User: How can a small binder cover a site where greasy side chains lie among charged ones, beside a strand offering backbone hydrogen bonds? The target is an ABM domain-containing protein from Enterobacterales.

Target sequence: MHSLINVIAYITAKPGHETIVERALKVAEQAVQAEAGCQSYVLTQDIQQPRRYVMLECWSSQDALDTHMQQPPFKTLLAEIDGLAELEVVVTKTLAE

Starting minibinder: SPSEEREEYIRILIQIMILMLRHPPTREGMRKIYERVRRDNPGASPALIARAFKAAAEMRIRNRAPEEEQ

Here is the predicted structure of the unmutated complex.
């Protein structure tokens, strides 16, 4: 039985780096849509904390997530935001009824 | 070169993140990940690997409850 893998990625741009971080996230959002196993990959912004972005992700399997992290869209994103944003990642499984 | 070192840092950081997503977030689990990363990247300096581990640890990656080890 394979559960979908949910990822909640919090990306908080350091002051003065918001535009660069947001652009990098938007590029990744578009590029990731075509990746195998990507169920959803949606960029959102904290309504009360404008420098805080949240990528809401769903992957068909852990292997799909692992593969995604080794693909150019994620590598490019990480290279562009490293040092310019703080990252926190929470991985969840959907609870069965 | 600085550019090549940065690319190596990003590659190692991603390797650590992937391993952290698959292993318990315990002291022993992190030690095993460190040993694996050292073994897989023999040309990388200890300082570079340590920097990548610090960055990965600060990401607070969570996918398993710590009690699974206990």
């Amino acid at each position: 039985m394979h559960s979908l893998i949910n990822v909640i990625a919090y990306i908080t741009a350091k002051p003065g780096h918001e535009t660069i971080v947001e652009r990098a996230l938007k590029v990744a959002e578009q590029a990731v849509q075509a990746e195998a196993g990507c169920q959803s990959y949606v960029l959102t912004q904290d309504i009360q904390q404008p420098r805080r972005y949240v990528m809401l992700e769903c992957w068909s399997s852990q292997d799909a997530l692992d593969t995604h992290m080794q693909q150019p869209p994620f590598k490019t994103l990480l290279a562009e935001i490293d040092g310019l944003a703080e990252l926190e990642v929470v991985v969840t499984k959907t609870l069965a009824e | 070169s600085p550019s090549e070192e940065r690319e190596e840092y990003i590659r190692i950081l991603i390797q650590i993140m992937i391993l952290m997503l698959r292993h318990p977030p315990t002291r022993e689990g992190m030690r095993k990940i460190y040993e694996r990363v050292r073994r897989d990247n023999p040309g990388a300096s200890p300082a570079l690997i340590a920097r990548a581990f610090k960055a990965a640890a600060e990401m607070r990656i969570r996918n398993r409850a710590p009690e699974e080890e206990q």

Model: It has to bury the greasy surface without stranding polar groups. All structures and binding effects here are computed, not measured. Initially, the binder's first helix lies across target M69, F74 and L78, while its third helix and the following loop meet the target strand from L87 to V91.

User: The first round makes the binder replacements L21Q/M59I. First-helix L21 rests against target M69 and V91, and third-helix M59 against target L87. Is this variant a weaker or stronger partner?

Model: Far weaker, it appears, with no reliable binding pose predicted. Burying a polar amide may be costly, though M59I could also be responsible. The starting design remains the running best.

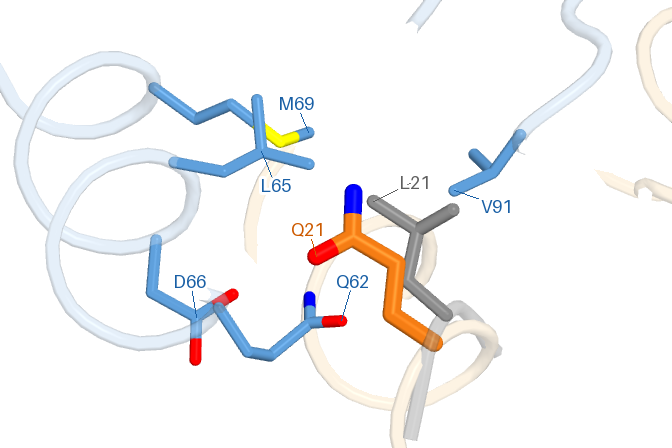
L21Q overlaid on the earlier pose, with the old side chain gray, the new one orange, and target Q62, L65, D66, M69 and V91 blue. Throughout, dashed lines are the polar contacts of just the one model drawn; the text follows the consensus of the predictions, so the two can differ.

User: Binder loop residue N63 grazes target V91. True or false: N63G would outperform the running best.

Model: True, it is predicted to bind better and is carried forward. Glycine makes no lasting contact, so contacts don't explain the gain; perhaps the loop settles more easily.

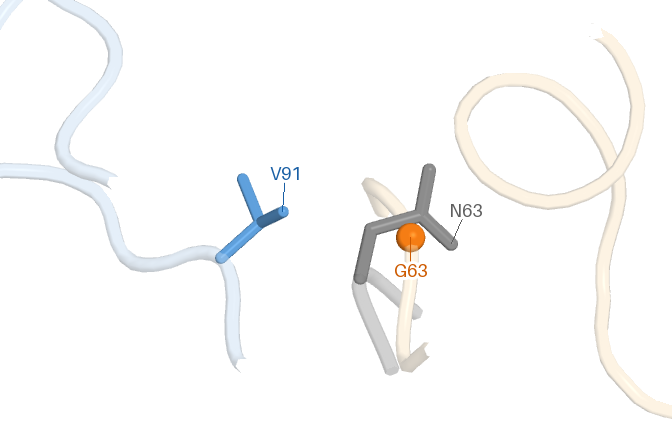
N63G beside target V91.

User: The binder's first-helix R22 touches target Q62 and forms salt bridges with D63 and D66; its loop R62 pairs with target E88. Assess whether R22M/R62G is likely to gain or lose affinity.

Model: Likely to lose a great deal, and no convincing pose emerges. Removing positive partners for those carboxylates is a plausible cause, though the replacements can't be separated.

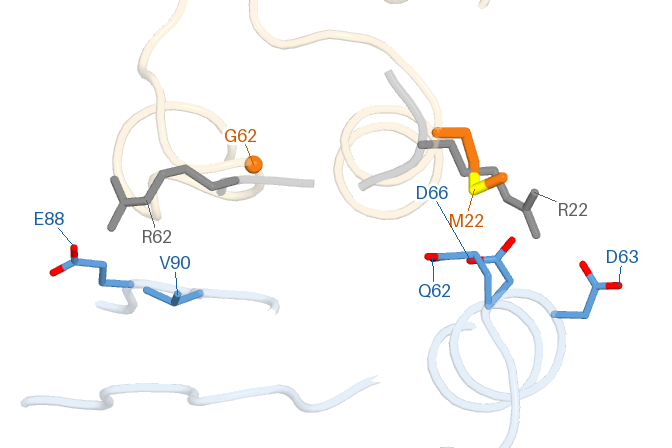
R22M/R62G overlaid on the earlier pose, with target Q62, D63, D66, E88 and V90.

User: Binder L21 now touches target L65, M69 and V91, while third-helix E58 brushes target L87. Is L21M/E58A a weaker or stronger partner?

Model: Stronger, by prediction, and both are kept. M21 touches target M69 and V91, A58 skims target L87 and E88, and binder L13 leaves target L78. Flexible methionine may fit better, or removing an acid near target E88 may help.

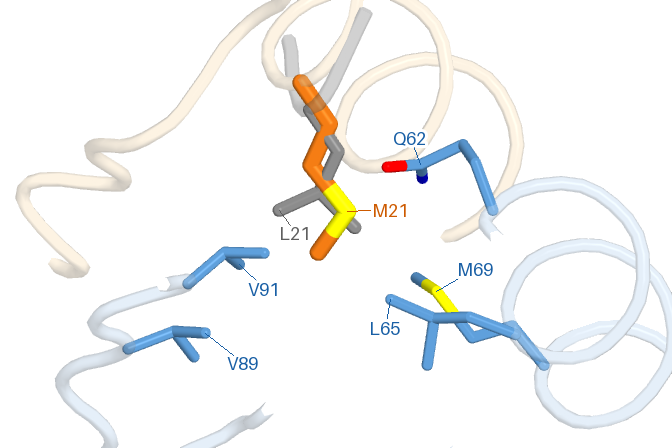
L21M among target Q62, L65, M69, V89 and V91.

User: In the binder's first helix, R6 hydrogen-bonds to target A79's backbone, and I14 meets target M69, F74, K75 and L78. Binder A57 and A65 have no lasting contacts. True or false: R6K/I14V/A57R/A65N would outperform the running best.

Model: True, the predictions favor it, and all four carry forward. K6 keeps the hydrogen bond and rests on target A79, while V14 covers target M69, Q70 and F74. R57 and N65 stay unengaged, and binder R62 loses its backbone bond to target V89. Smaller valine may seat the helix better, but no replacement is isolated.

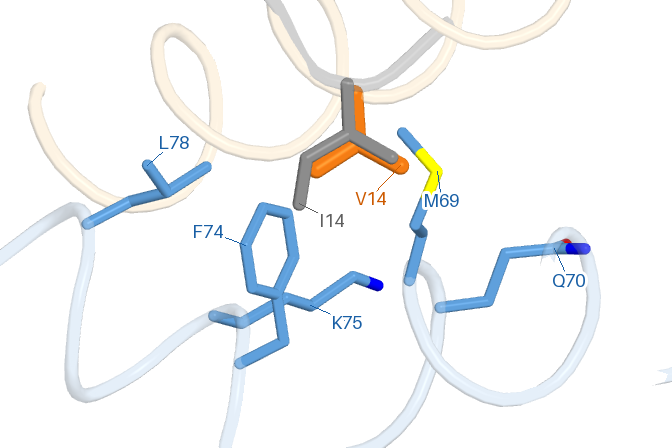
I14V with target M69, Q70, F74, K75 and L78.

User: The binder's second-helix G29 has no stable target contact, and its loop R60 grazes target V89. Is G29A/R60N likely to gain or lose affinity?

Model: Likely neither; predicted affinity holds, and the running best stays. A29 remains unengaged and N60 only brushes target E88 and V89, so little seems to change.

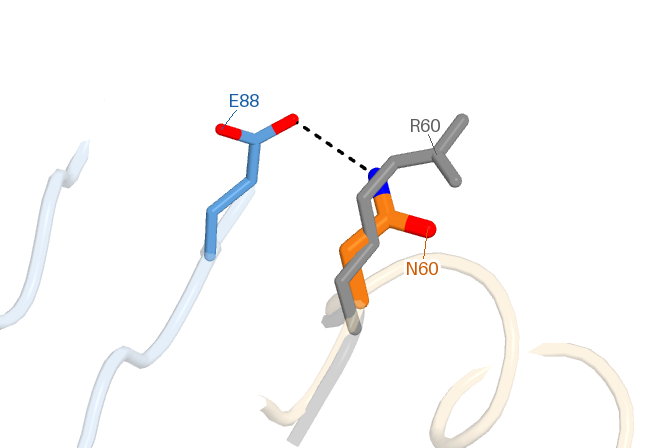
R60N near target E88.

User: Binder D40, in the second helix, also lacks a lasting contact. Is D40E a weaker or stronger partner?

Model: Apparently neither, in the predictions, so it isn't kept. Binder R62 regains its backbone bond to target V89, but E40 preserves the charge and stays off the interface, which probably explains the tie.

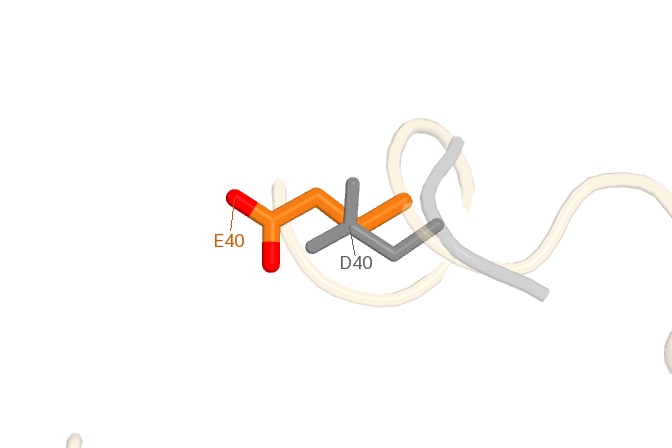
D40E, with no target residue near enough to draw.

User: Binder R22 pairs with target D63 and D66, and loop residue I61 leans on target V89. True or false: R22E/I61R would outperform the running best.

Model: False, it is expected to underperform badly, with no dependable pose. Glutamate probably repels the target acids, consistent with the earlier loss involving R22, although putting a charge in place of I61 may also hurt.

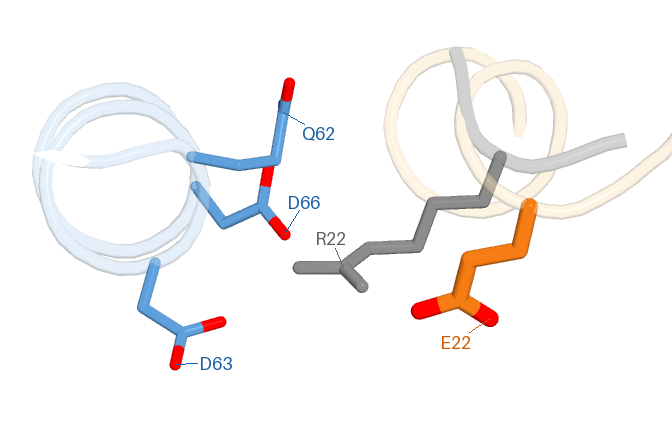
R22E overlaid on the earlier pose, with target Q62, D63 and D66.

User: On the binder's first helix, R11 skims target K75, and I18 lies against target D66, M69 and Q70. Assess whether R11Q/I18K gains or loses affinity.

Model: Likely neither; computed affinity holds, and neither is kept. Q11 hydrogen-bonds to target Q70 and K75, and K18 still touches target D66 and M69, but binder V14 loses target Q70. Gains and losses may cancel.

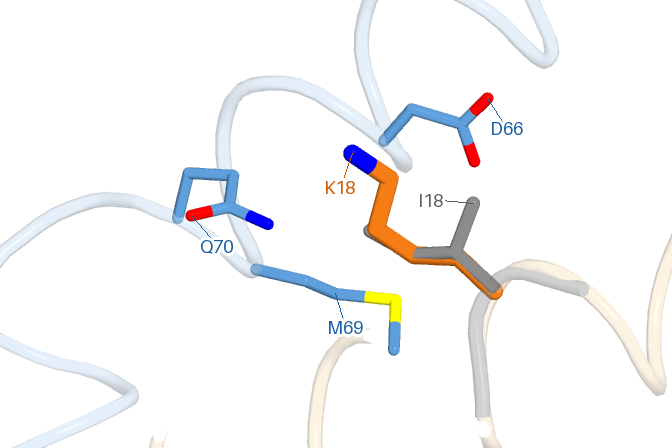
I18K beside target D66, M69 and Q70.

User: The binder's first-helix I10 nestles against target K75, L78 and A79, and its third-helix R51 pairs with target D82. Is I10E/R51N a weaker or stronger partner?

Model: Much weaker, by prediction, with no credible pose. A carboxylate on a largely nonpolar patch and a lost salt bridge could each contribute.

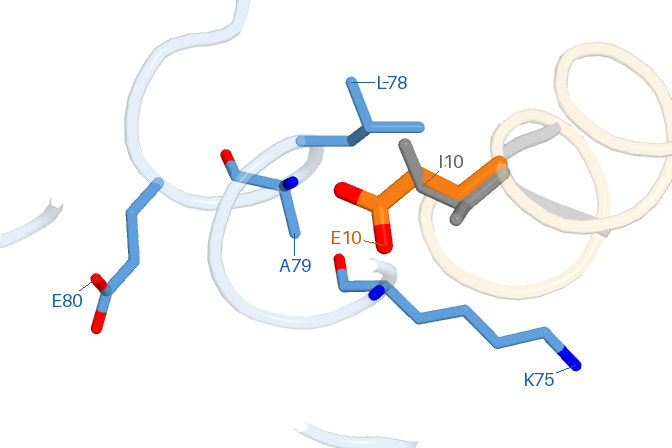
I10E overlaid on the earlier pose, with target K75, L78, A79 and E80.

User: Binder R11 still only skims target K75, and loop residue R64 has no regular target partner. True or false: R11D/R64Y would outperform the running best.

Model: True, predicted binding improves, and both are kept. D11 forms a salt bridge with target K75, while Y64 stays unengaged. Binder R62 recovers its backbone bond to target V89, and binder E68 reaches target Q62. Turning like charges into an attracting pair is the likeliest reason, though R64Y may contribute.

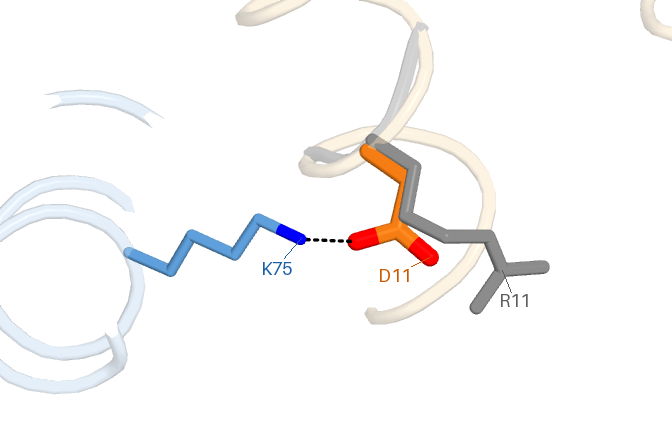
R11D beside target K75.

User: Binder V14 touches target M69, Q70, F74 and K75; M17, a helical turn along, touches target M69 and F74. Assess whether V14M/M17V gains or loses affinity.

Model: It is predicted to lose heavily. M14 retains only target K75, and V17 only target F74. Binder Y9 gains target D82 and binder M21 gains target V89, but binder K6 and I10 lose target A79 and L78, respectively. Exchanging long and short side chains probably unseats the helix.

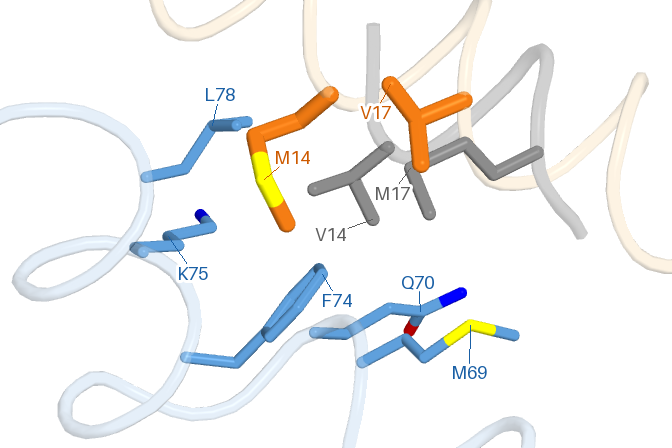
V14M/M17V with target M69, Q70, F74, K75 and L78.

User: Binder Y9 brushes target D82, and neighboring I10 sits on target K75, L78 and A79. Is Y9L/I10V a weaker or stronger partner?

Model: Apparently neither, as modelled, so the running best stands. L9 has no lasting contact, while V10 keeps isoleucine's partners, suggesting that a smaller branched hydrophobe suffices. Binder K6 gains a salt bridge to target D82, and binder M59 loses a backbone bond to target V89.

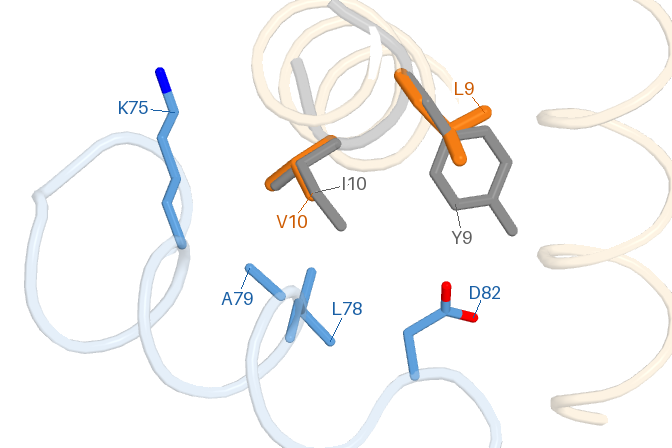
Y9L/I10V with target K75, L78, A79 and D82.

User: Binder I10 has those same partners, and M17 rests on target M69 and F74. True or false: I10W/M17L would outperform the running best.

Model: False, it is predicted to underperform. W10 touches target L78, A79 and D82, and L17 keeps methionine's partners. The binder loop adds contacts with target V89, but binder K6 loses target A79 and binder M21 loses target V91. Tryptophan's bulk may shift the helix, though M17L isn't excluded.

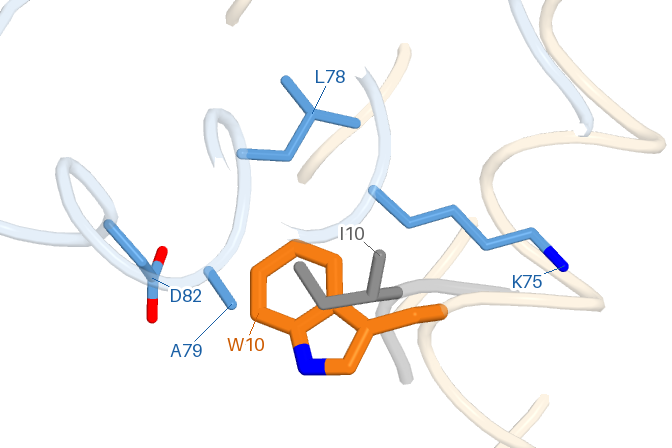
I10W with target K75, L78, A79 and D82.

User: Consider I10T/M59W/R62W/E68H. Binder I10 sits as before, and M59 touches target L87 and bonds to V89's backbone. In the binder loop, R62 makes backbone bonds to target V89 and V91, and E68 touches target Q62 near like-charged D63. Is affinity likely to rise or fall?

Model: It is expected to fall sharply. T10 merely grazes target K75 and A79. W59 spreads over target L78, D82 and L87; W62 engages target E88, V89 and V90 but loses V91; H68 keeps target Q62. Among other shifts, binder K6 loses target A79. Poorer helix packing and altered strand pairing may outweigh the new contacts.

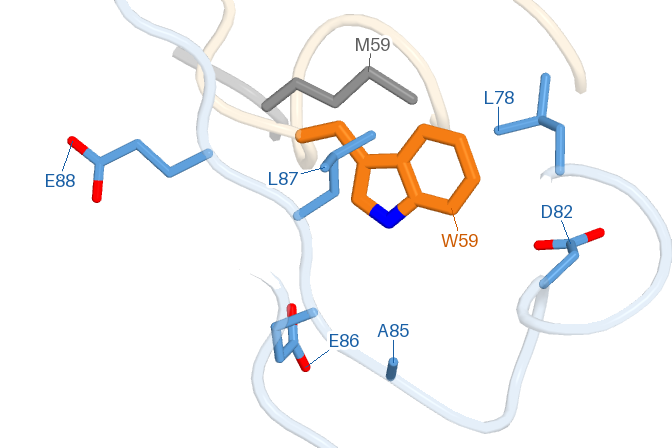
M59W with target L78, D82, A85, E86, L87 and E88.

User: Binder V14 lies against target M69, Q70, F74 and K75. Is V14E a weaker or stronger partner?

Model: Weaker, the prediction says. E14 gains a salt bridge to target K75 and keeps M69 and Q70, but loses F74. The ion pair probably can't repay stripping water from a carboxylate and giving up that aromatic contact.

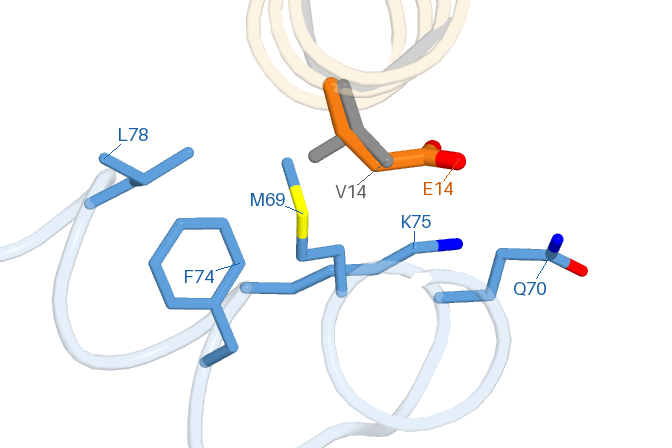
V14E among target M69, Q70, F74, K75 and L78.

User: Binder K6 touches target A79 and hydrogen-bonds to its backbone. True or false: K6M would outperform the running best.

Model: False, the two are predicted to tie, so lysine stays. M6 rests against target A79 and D82, which may compensate for the missing hydrogen bond.

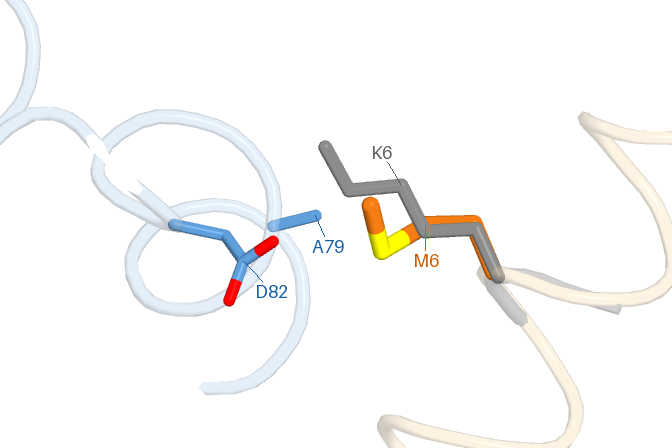
K6M beside target A79 and D82.

User: Take I10M/D11Q/I18F/G63M. Binder I10 touches target K75, L78 and A79; D11 pairs with target K75; I18 meets target D66, M69 and Q70; and G63 grazes target V91. Assess whether it gains or loses affinity.

Model: A large loss is predicted, with no trustworthy pose. Larger or differently shaped side chains may crowd the interface as a salt bridge disappears, but the effects can't be separated.

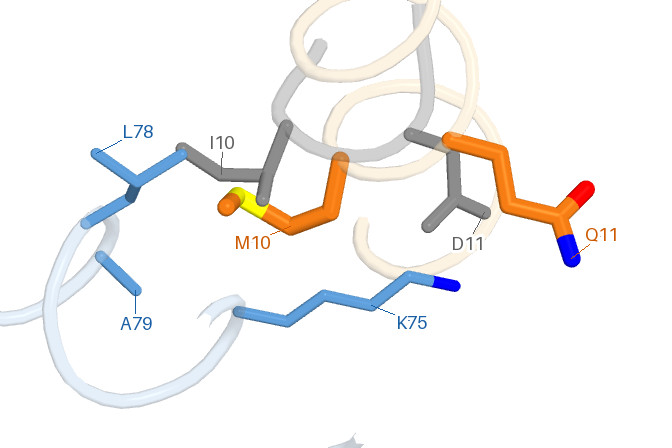
I10M/D11Q overlaid on the earlier pose, with target K75, L78 and A79.

User: Which design is best overall, and what does this target want?

Model: The best carries R6K/R11D/I14V/L21M/A57R/E58A/N63G/R64Y/A65N. It is predicted to bind far better than the start, with a confidently modelled interface.

Final sequence: SPSEEKEEYIDILVQIMILMMRHPPTREGMRKIYERVRRDNPGASPALIARAFKAARAMRIRGYNPEEEQ

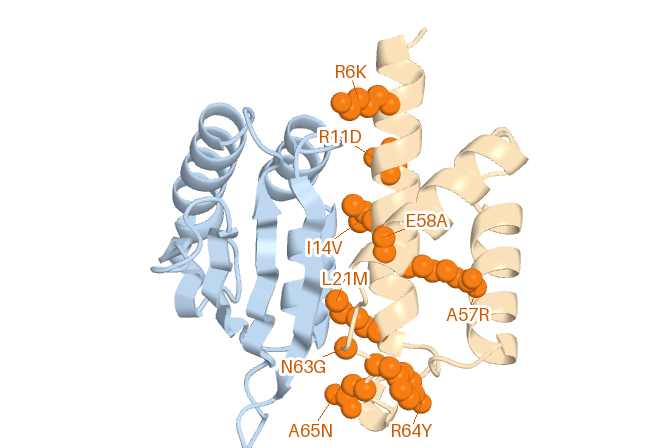
The final complex, with the target pale blue, the binder pale orange and side chains that differ from the start as orange spheres.

The predictions favor a nonpolar helix face, binder I10, V14, M17, I18 and M21, covering the target surface around M69, F74, L78 and V91. Compact branched side chains suit positions 10 and 14, and methionine suits 17 and 21. Position 18 can apparently accept lysine, and position 6 either lysine or methionine.

Around that face, they favor complementary charges: binder R22 against target D63 and D66, and binder D11 against target K75. Binder R60 and E67 also pair with target E88 and K93, though R60 seems replaceable. Binder M59 and R62 hold the target strand at V89 and V91 through backbone bonds, with glycine favored over asparagine at binder position 63.

They disfavor an acid at binder position 14. Less certainly, since these replacements come in groups, they also disfavor polar or bulky residues at 10, glutamine at 21, exchanging the sizes at 14 and 17, and giving up arginine at 22 or 62.